A loop phenylalanine, the only aromatic residue at the binding site, marks the surface of Cutinase 3 addressed here. Aliphatic loop residues and an arginine-bearing helix complete the site. All structures and outcomes below are model predictions, and none has been checked by experiment.

Target sequence: MRFHTILLAALASLVIATPLPSDTDVSLERRQSMNSNDLEKGDCKSVAFIFARGSTEIGNMGFVVGPGVCSNLKSTLGSDKVACQGVGGAYTAGLIQNALPANTDSGSIKEAVKMFDLAAKCPDTQIVAGGYSQGSAVIDNAIQKLDDSTRDRVKGVVLFGFTRNLQDKGQIPGYPKDQTKVYCAVGDLVCSGTLIITASHMTYGLNAGDAAKFLASQVSV

Starting binder, a 67-residue minibinder with two helices: LRERLREILSTVGPQAFLQVEFARRNFRNDDDDDDDGGGGDAVDDIMRQVVARTKQEKEEIERLLEQ

Predicted starting complex, target first:
């Protein structure tokens, strides 16, 4: 349970019809999903979506991109077909780790590898993944470290504000480029090899629908 | 390392502000069913955690740069 905050009231002039008994299953599940633990709960579904959040984001899915991609995948493929799992645990999403040569630390990479290996324990599960900001470096590095058999089960990857976009030439080394989609907004300087954050770095929520369509196109359900 | 830390430090405040603005815009709109502070409480929690985390990370970066 999480997202419900009142801020400066001056901007609250929104007219919305609000039905009091609003409990659409899909909306509740998506709206509150800063944490998604479907793989850790043992759910083996047709598709597993593994997501690494950006620096200082809360939960294991964050709040900028991860929940949106998960909810759009479930809408596209069916809620019963998709397991969503955030990279949490040893990945604490700290700012300092962005300064390391891999743009994250080894503990964070190991945690992501652990999530991929968990998905691979489901023998018929197809794996898709995504990462935002530092999380894009986490996913990039983790996929490079997977065993070949596990990596072959990763059918699609989306990277938002890819902090290694310059160093890794818009791709994940050793992973098919046509199974990868990189979202780098105009003006997002992290995509040009800096660690300087601009307003463009916060726009990737707008890409969640397109990213889910890309990932859905890479799997058979 | 030190130059990368300086880059992070240069936008740590603006980054936290942008994250708070994002939460304010997106979570209020998504959670208008629970008037008794549901939406308000969630955004306040995000804001508090982001601000506290940002202060902590900023102080640590400053300490590392002083070494």
């Amino acid at each position: 349970m999480r997202f419900h905050t009142i801020l400066l009231a001056a901007l609250a002039s929104l007219v919305i019809a609000t039905p009091l008994p609003s409990d659409t299953d899909v909306s509740l599940e998506r709206r509150q999903s800063m944490n998604s633990n479907d793989l850790e709960k043992g759910d083996c579904k047709s598709v597993a979506f593994i997501f690494a959040r950006g620096s200082t984001e809360i939960g294991n899915m964050g709040f900028v991109v991860g929940p949106g991609v998960c909810s759009n995948l479930k809408s596209t493929l069916g809620s019963d077909k998709v397991a969503c799992q955030g990279v949490g645990g040893a990945y604490t999403a700290g700012l300092i780790q962005n300064a390391l040569p891999a743009n994250t630390d080894s503990g964070s990479i190991k945690e992501a590898v652990k999530m991929f290996d968990l998905a691979a324990k489901c023998p018929d599960t197809q794996i898709v993944a995504g990462g935002y900001s530092q999380g894009s470096a986490v996913i990039d590095n983790a996929i490079q470290k997977l065993d070949d058999s596990t990596r072959d089960r990763v059918k699609g990857v989306v990277l938002f504000g890819f902090t290694r976009n310059l160093q890794d030439k818009g791709q994940i080394p050793g992973y098919p480029k046509d199974q990868t989609k990189v979202y780098c907004a105009v003006g997002d300087l992290v995509c040009s090899g800096t660690l300087i954050i601009t307003a463009s770095h916060m726009t990737y929520g707008l890409n969640a629908g397109d990213a889910a369509k890309f990932l859905a196109s890479q799997v058979s359900v | 390392l030190r130059e990368r830390l300086r880059e992070i430090l240069s936008t740590v405040g603006p980054q936290a502000f942008l994250q708070v603005e994002f939460a304010r815009r997106n979570f209020r709109n998504d959670d208008d069913d629970d008037d008794d502070g549901g939406g308000g409480d969630a955004v306040d929690d995000i804001m508090r955690q982001v601000v506290a985390r940002t202060k902590q990370e900023k102080e640590e970066i400053e300490r590392l740069l002083e070494q």

Each step applies swaps to the parent, the best binder so far, and is compared with it.

## Step 1

Changing leucine 1 to isoleucine, arginine 4 to phenylalanine, glycine 37 to asparagine and glutamate 60 to isoleucine gives a far inferior design by the score. Phe4 still meets target Ala99 and Leu195, and Ile60 still meets target Ile96, but Ile1 only grazes Ala99. Asn37 stays unengaged. The pose shifts, and binder Thr11 loses its hydrogen bond to the target Ile197 backbone. No single swap can be blamed.

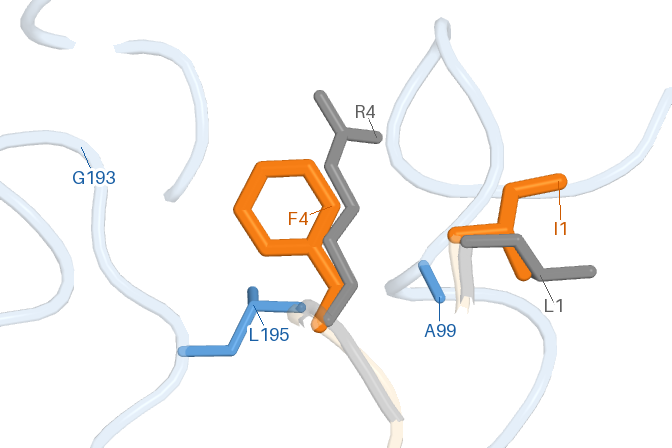
Arginine 4 to phenylalanine and leucine 1 to isoleucine near target Ala99 and Leu195, with old side chains gray, new ones orange and target residues blue. Dashes in these pictures mark polar contacts in a single prediction; some don't hold up in repeat predictions, and the text doesn't count them.

## Step 2

Alanine 42 to leucine, in the second helix, is superior by the score. Alanine had no steady contact, whereas leucine reaches target Arg31 and Met34 in a shifted pose. The longer side chain probably helps by covering the methionine and the arginine's hydrocarbon stem. This design becomes the parent.

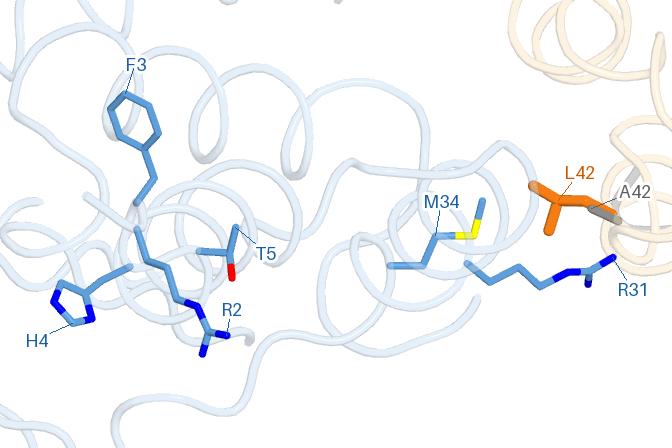
Alanine 42 to leucine beside target Arg31 and Met34.

## Step 3

Together, proline 14 to glutamine, leucine 42 to glutamate, isoleucine 46 to valine and glutamate 62 to leucine leave the score about level. Gln14 adds a hydrogen bond to the target Ile197 backbone, and Val46 adds target Ile58 to its neighbours Met34 and Phe63. Glu42 gives up most of the leucine's contact, and Leu62 makes none. Gains and losses may cancel, and the parent stays.

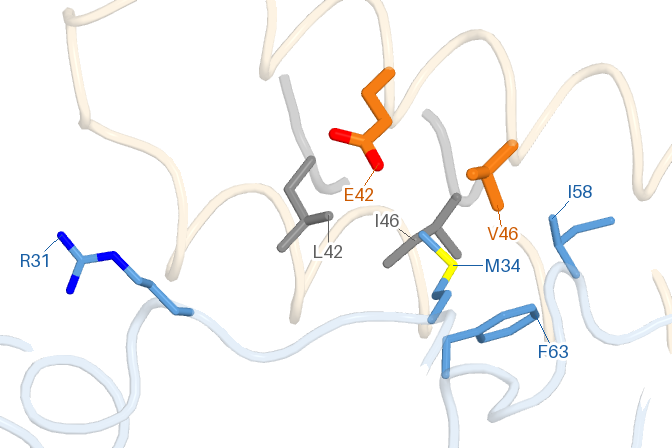
Isoleucine 46 to valine and leucine 42 to glutamate near target Arg31, Met34, Ile58 and Phe63.

## Step 4

Isoleucine 8 to valine, in the first helix, is comparable to the parent and is not kept. Valine lets go of target Ala99 but holds Leu95 and Leu195, suggesting that a smaller branched side chain suffices between these leucines.

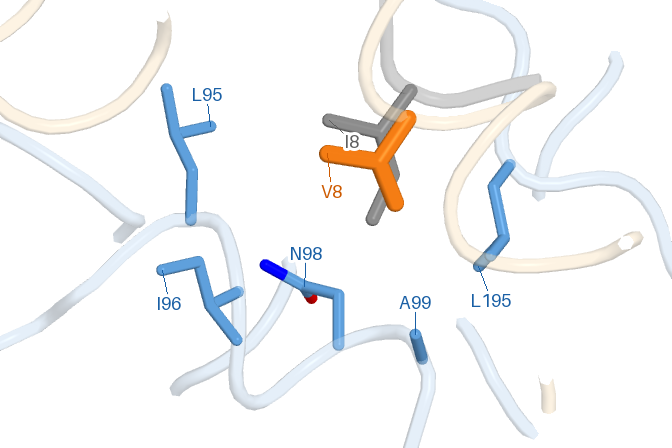
Isoleucine 8 to valine among target Leu95, Ala99 and Leu195.

## Step 5

Glycine 38 to alanine has little effect on the score. Either residue in this binder loop only brushes target Ser27, so the methyl group adds little.

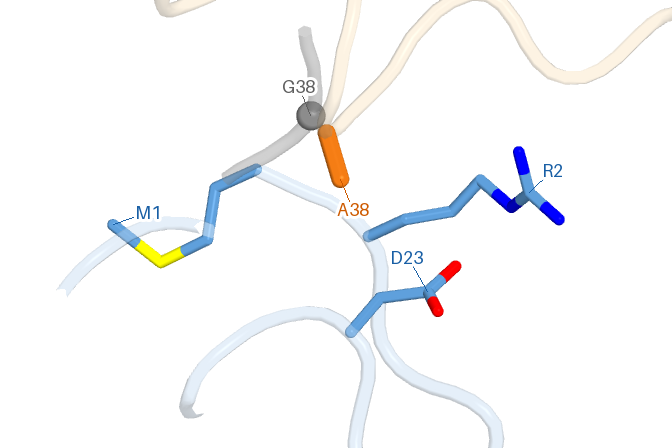
Glycine 38 to alanine near target Met1, Arg2 and Asp23.

## Step 6

The combination of leucine 18 to isoleucine, aspartate 30 to tyrosine, leucine 42 to tyrosine and glutamate 57 to valine is far inferior by the score. In the parent, these positions supply contacts with target Ala199, Met202, Arg31 and Met34, a salt bridge to Arg30 and a hydrogen bond to the Leu95 backbone. The variant cannot be placed reliably, so its contacts offer no explanation.

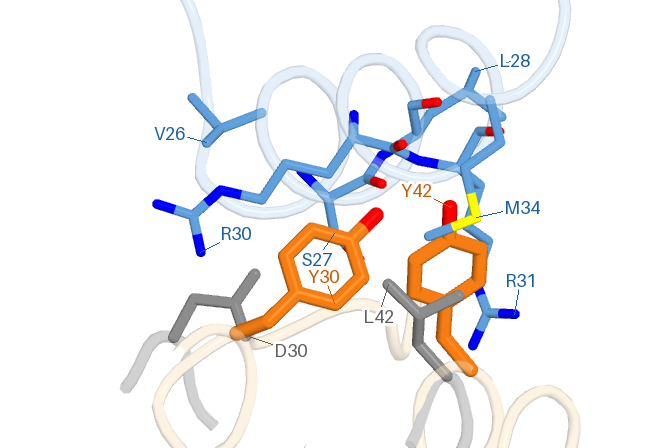
Aspartate 30 to tyrosine and leucine 42 to tyrosine, overlaid on the earlier pose near target Arg30, Arg31 and Met34.

## Step 7

Threonine 11 to methionine ties approximately with the parent, which stays. The hydroxyl's hydrogen bond to the target Ile197 backbone disappears, while methionine lies against both Ile196 and Ile197. Nonpolar contact may compensate for the lost bond.

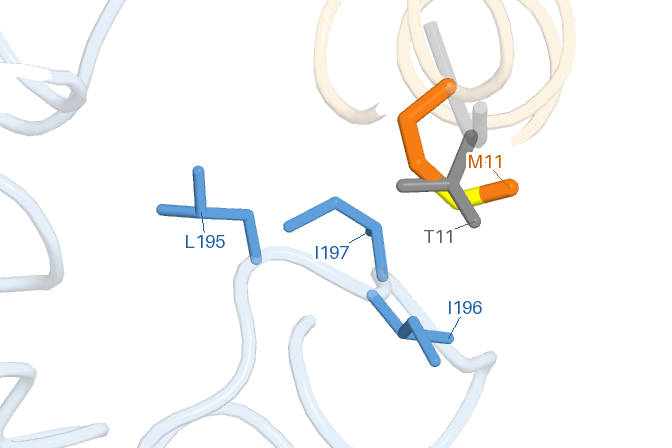
Threonine 11 to methionine beside target Ile196 and Ile197.

## Step 8

With aspartate 30 to glutamate, aspartate 35 to glutamate, leucine 42 to lysine and isoleucine 61 to asparagine, the design is markedly inferior by the score. Glu30 trades the salt bridge with target Arg30 for a backbone hydrogen bond, and Glu35 remains free. Lys42 only skims target Arg30 and Met34, bringing positive charge near arginines. Asn61 sets a polar amide against target Ile96. Any of the three interface swaps could contribute.

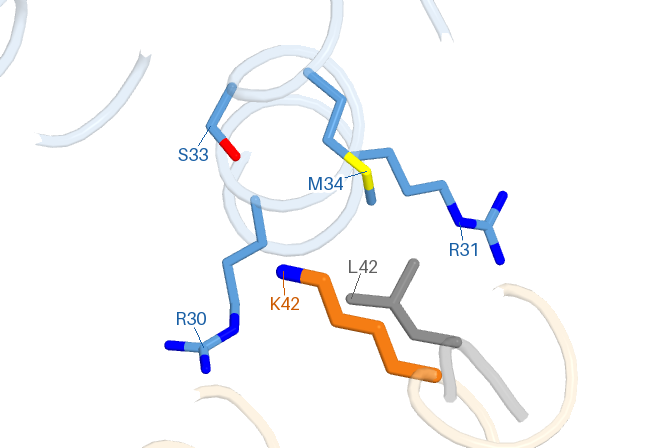
Leucine 42 to lysine near target Arg30, Arg31 and Met34.

## Step 9

Glutamine 19 to serine, aspartate 33 to asparagine, leucine 42 to arginine and glutamate 57 to alanine make a design that is much inferior by the score. Ser19 loses hydrogen bonds to target Ser55 and Thr56 and scarcely reaches Phe63 and Met202. Ala57 cannot bond to the target Leu95 backbone as glutamate did, Arg42 hardly meets Met34, and Asn33 contacts nothing. The pose shifts, bringing binder Arg53 near target Arg53. Lost contact and charge repulsion are both plausible causes.

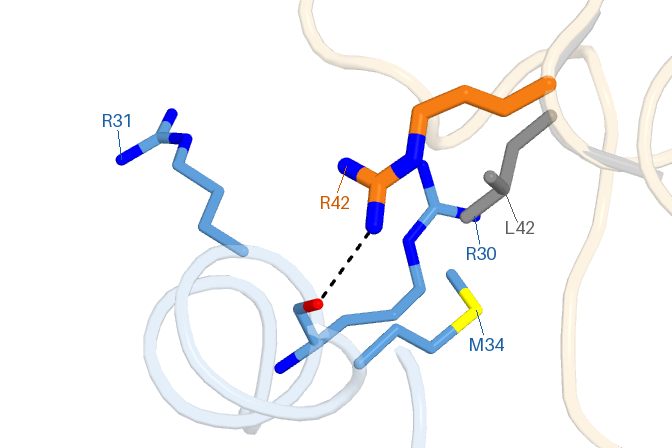
Leucine 42 to arginine near target Arg30, Arg31 and Met34, with the old binder overlaid on the new pose.

## Step 10

Aspartate 35 to alanine leaves the score essentially unchanged and is not carried forward. Neither side chain engages the target from this loop position.

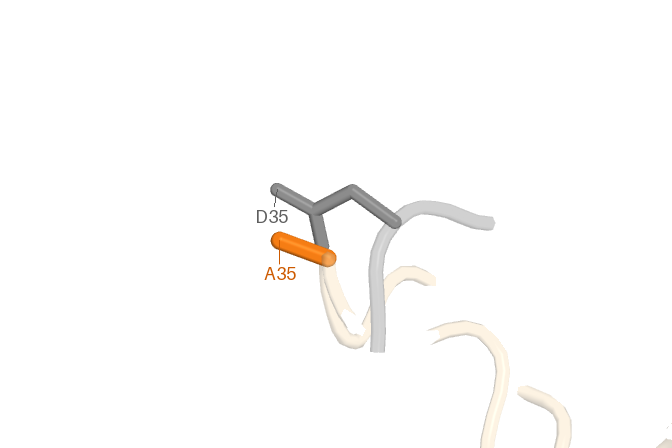
Aspartate 35 to alanine, with no target residue near enough to draw.

## Step 11

Isoleucine 8 to valine, valine 12 to alanine, glutamine 15 to histidine and aspartate 36 to glycine are jointly superior by the score. His15 adds target Ser55 to the existing Ile197 contact, and Val8 keeps Leu95 and Leu195. Position 12 still just grazes target Leu95, while Gly36 drops a marginal contact with Asp23. Binder Thr11 and Leu18 gain target Ile196 and Thr198, respectively. The first helix may sit better, but no swap earns the credit, and Val8 alone was neutral. All four enter the new parent.

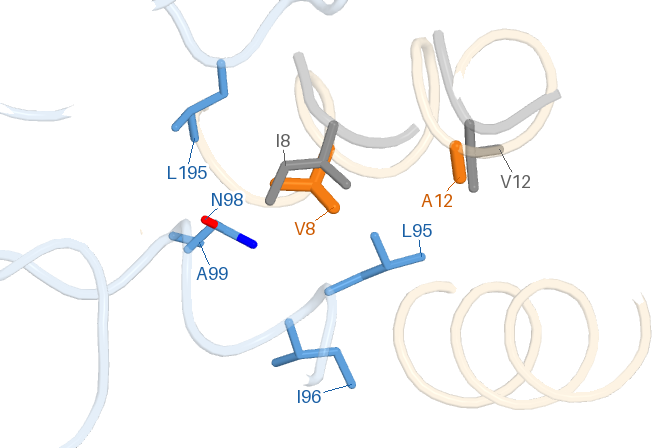
Isoleucine 8 to valine and valine 12 to alanine near target Leu95, Ala99 and Leu195.

## Step 12

Threonine 11 to methionine is about even with this parent too, and is not kept. Methionine meets target Leu195 and Ile197 in place of Ile196 and Ile197, and forfeits the backbone hydrogen bond. That bond again appears replaceable.

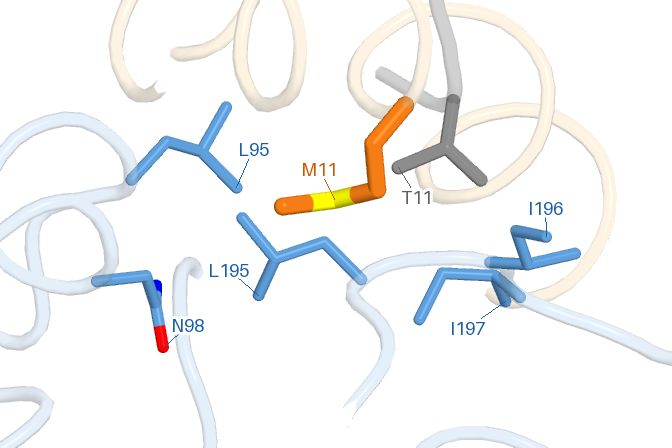
Threonine 11 to methionine near target Leu195, Ile196 and Ile197.

## Step 13

Swapping arginine 4 to threonine, leucine 18 to lysine, aspartate 32 to glutamate and glutamate 57 to aspartate is inferior by the score. Thr4 loses target Leu195 and the hydrogen bond to the Ala99 backbone. The shorter Asp57 holds target Leu95 but no longer reaches Gly94 or Ile96. Lys18 keeps leucine's neighbours, placing a charge by target Ala199 and Met202, and Glu32 stays unengaged. Shorter reach and misplaced charge may both matter.

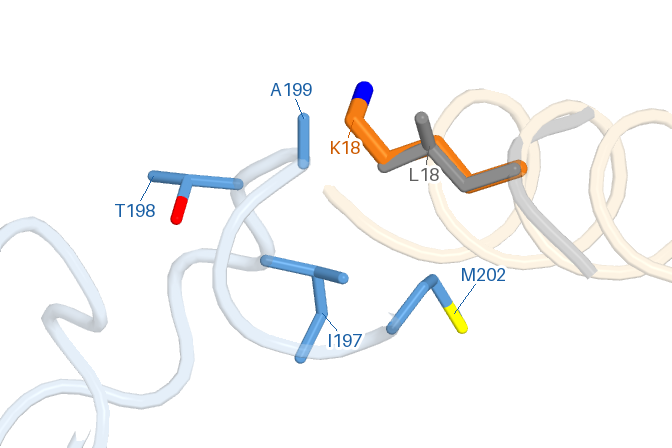
Leucine 18 to lysine beside target Thr198, Ala199 and Met202.

## Step 14

Glycine 39 to aspartate is on a par with the parent, which stays. The previously unengaged position forms a hydrogen bond to target Ser27 and a salt bridge to Arg30. These bring no evident benefit, perhaps because water competes for such groups.

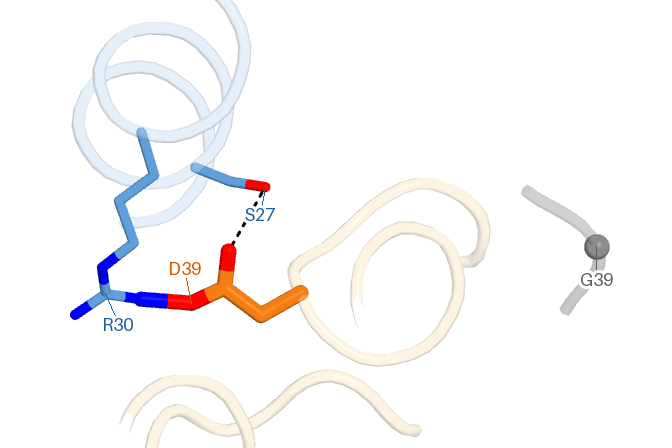
Glycine 39 to aspartate beside target Ser27 and Arg30.

## Step 15

The score hardly moves with glutamine 19 to leucine, and the swap is dropped. Leucine loses the hydrogen bonds to target Ser55 and Thr56 but stays against Phe63 and Met202. Filling this space may matter more than polar bonding.

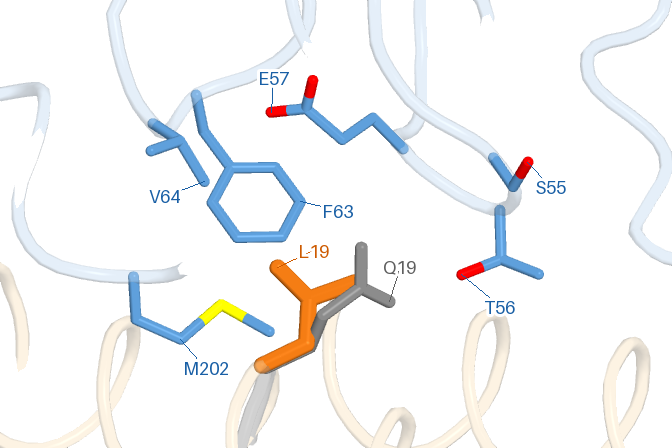
Glutamine 19 to leucine among target Ser55, Thr56, Phe63 and Met202.

## Step 16

Glutamate 7 to valine is roughly equivalent by the score and is not retained. Valine touches only target Leu195, giving up Thr194, Ile196 and a backbone hydrogen bond. The contacts do not explain this tolerance.

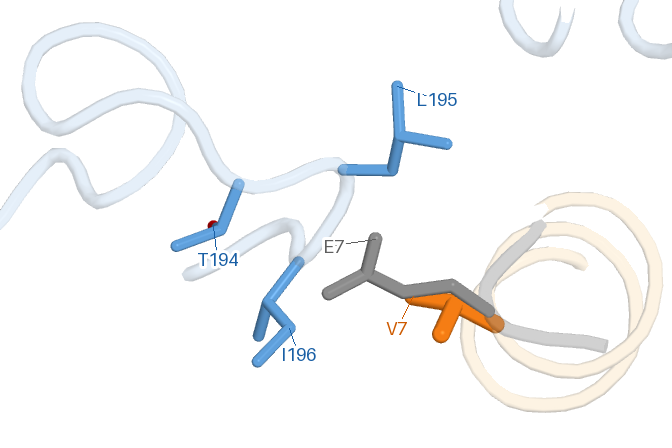
Glutamate 7 to valine beside target Thr194, Leu195 and Ile196.

## Step 17

Glutamate 7 to aspartate, leucine 42 to tyrosine, glutamine 49 to valine and arginine 53 to leucine yield a greatly inferior design by the score. The original residues span the site, meeting target Leu195, Met34, Ile58 and Thr56, respectively. No dependable binding arrangement emerges. Tyr42 also appeared in step 6, which makes it suspect, but it is never tested alone.

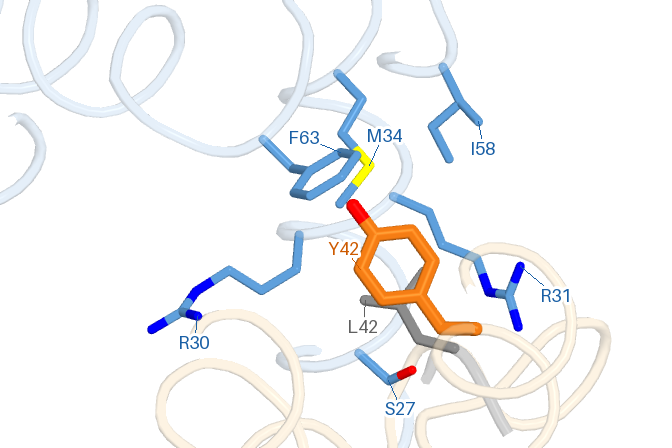
Leucine 42 to tyrosine, overlaid on the earlier pose near target Arg31, Met34 and Phe63.

## Step 18

The design with arginine 4 to lysine, leucine 5 to phenylalanine, phenylalanine 27 to threonine and aspartate 45 to proline is far inferior by the score. Lys4 and Phe5 touch target Ala99, but Lys4 lacks arginine's hydrogen bond and Leu195 contact. Thr27 abandons target Arg30, Met34 and Phe63. Pro45 removes a salt bridge to target Arg31 and may distort the second helix. The pose shifts, and the causes cannot be separated.

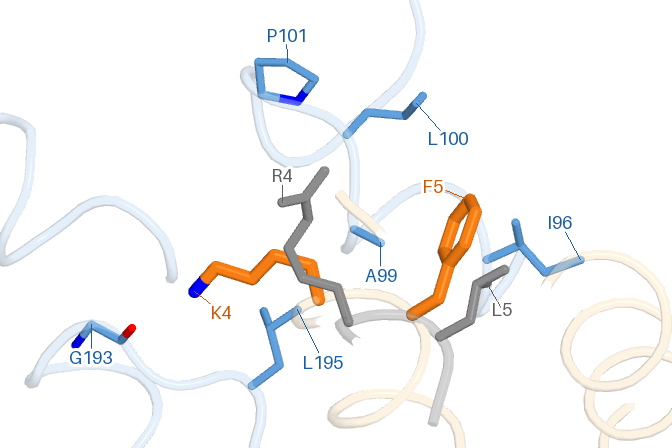
Arginine 4 to lysine and leucine 5 to phenylalanine near target Ile96, Ala99 and Leu195.

## The resulting design

The step 11 design is best overall, superior to the start by the score and with a confidently predicted interface. It carries Val8, Ala12, His15, Gly36 and Leu42.

Final sequence: LRERLREVLSTAGPHAFLQVEFARRNFRNDDDDDDGGGGGDLVDDIMRQVVARTKQEKEEIERLLEQ

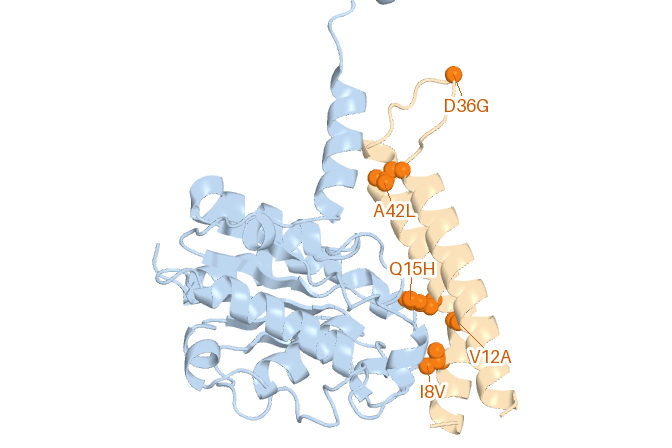
The final complex, with the target pale blue, the binder pale orange and side chains that differ from the start as orange spheres.

## What the target favors

The predictions favor broad nonpolar coverage. Binder Val8 meets target Leu95 and Leu195, Leu18 meets Met202, and Ile61 meets Ile96, while binder Phe22, Phe27 and Ile46 gather around target Phe63. Leucine at binder position 42, against target Arg31 and Met34, is the only improvement traced to one swap.

Long polar side chains appear suited to the target's loop backbones: binder Arg4 at Ala99, Arg53 at Thr92, and Glu57 at Leu95 and Ile96. Binder Asp30 and Asp45 complement target Arg30 and Arg31, although an extra salt bridge adds little. Binder positions 7, 11 and 19 individually tolerate nonpolar replacements, and small changes at loop positions 35 and 38 are neutral.

The predictions disfavor designs that shorten binder Glu57 or Phe27, add charge at position 18, introduce a helical proline at 45, or put lysine, arginine or tyrosine at 42. These cautions come from combined swaps, so each remains an inference.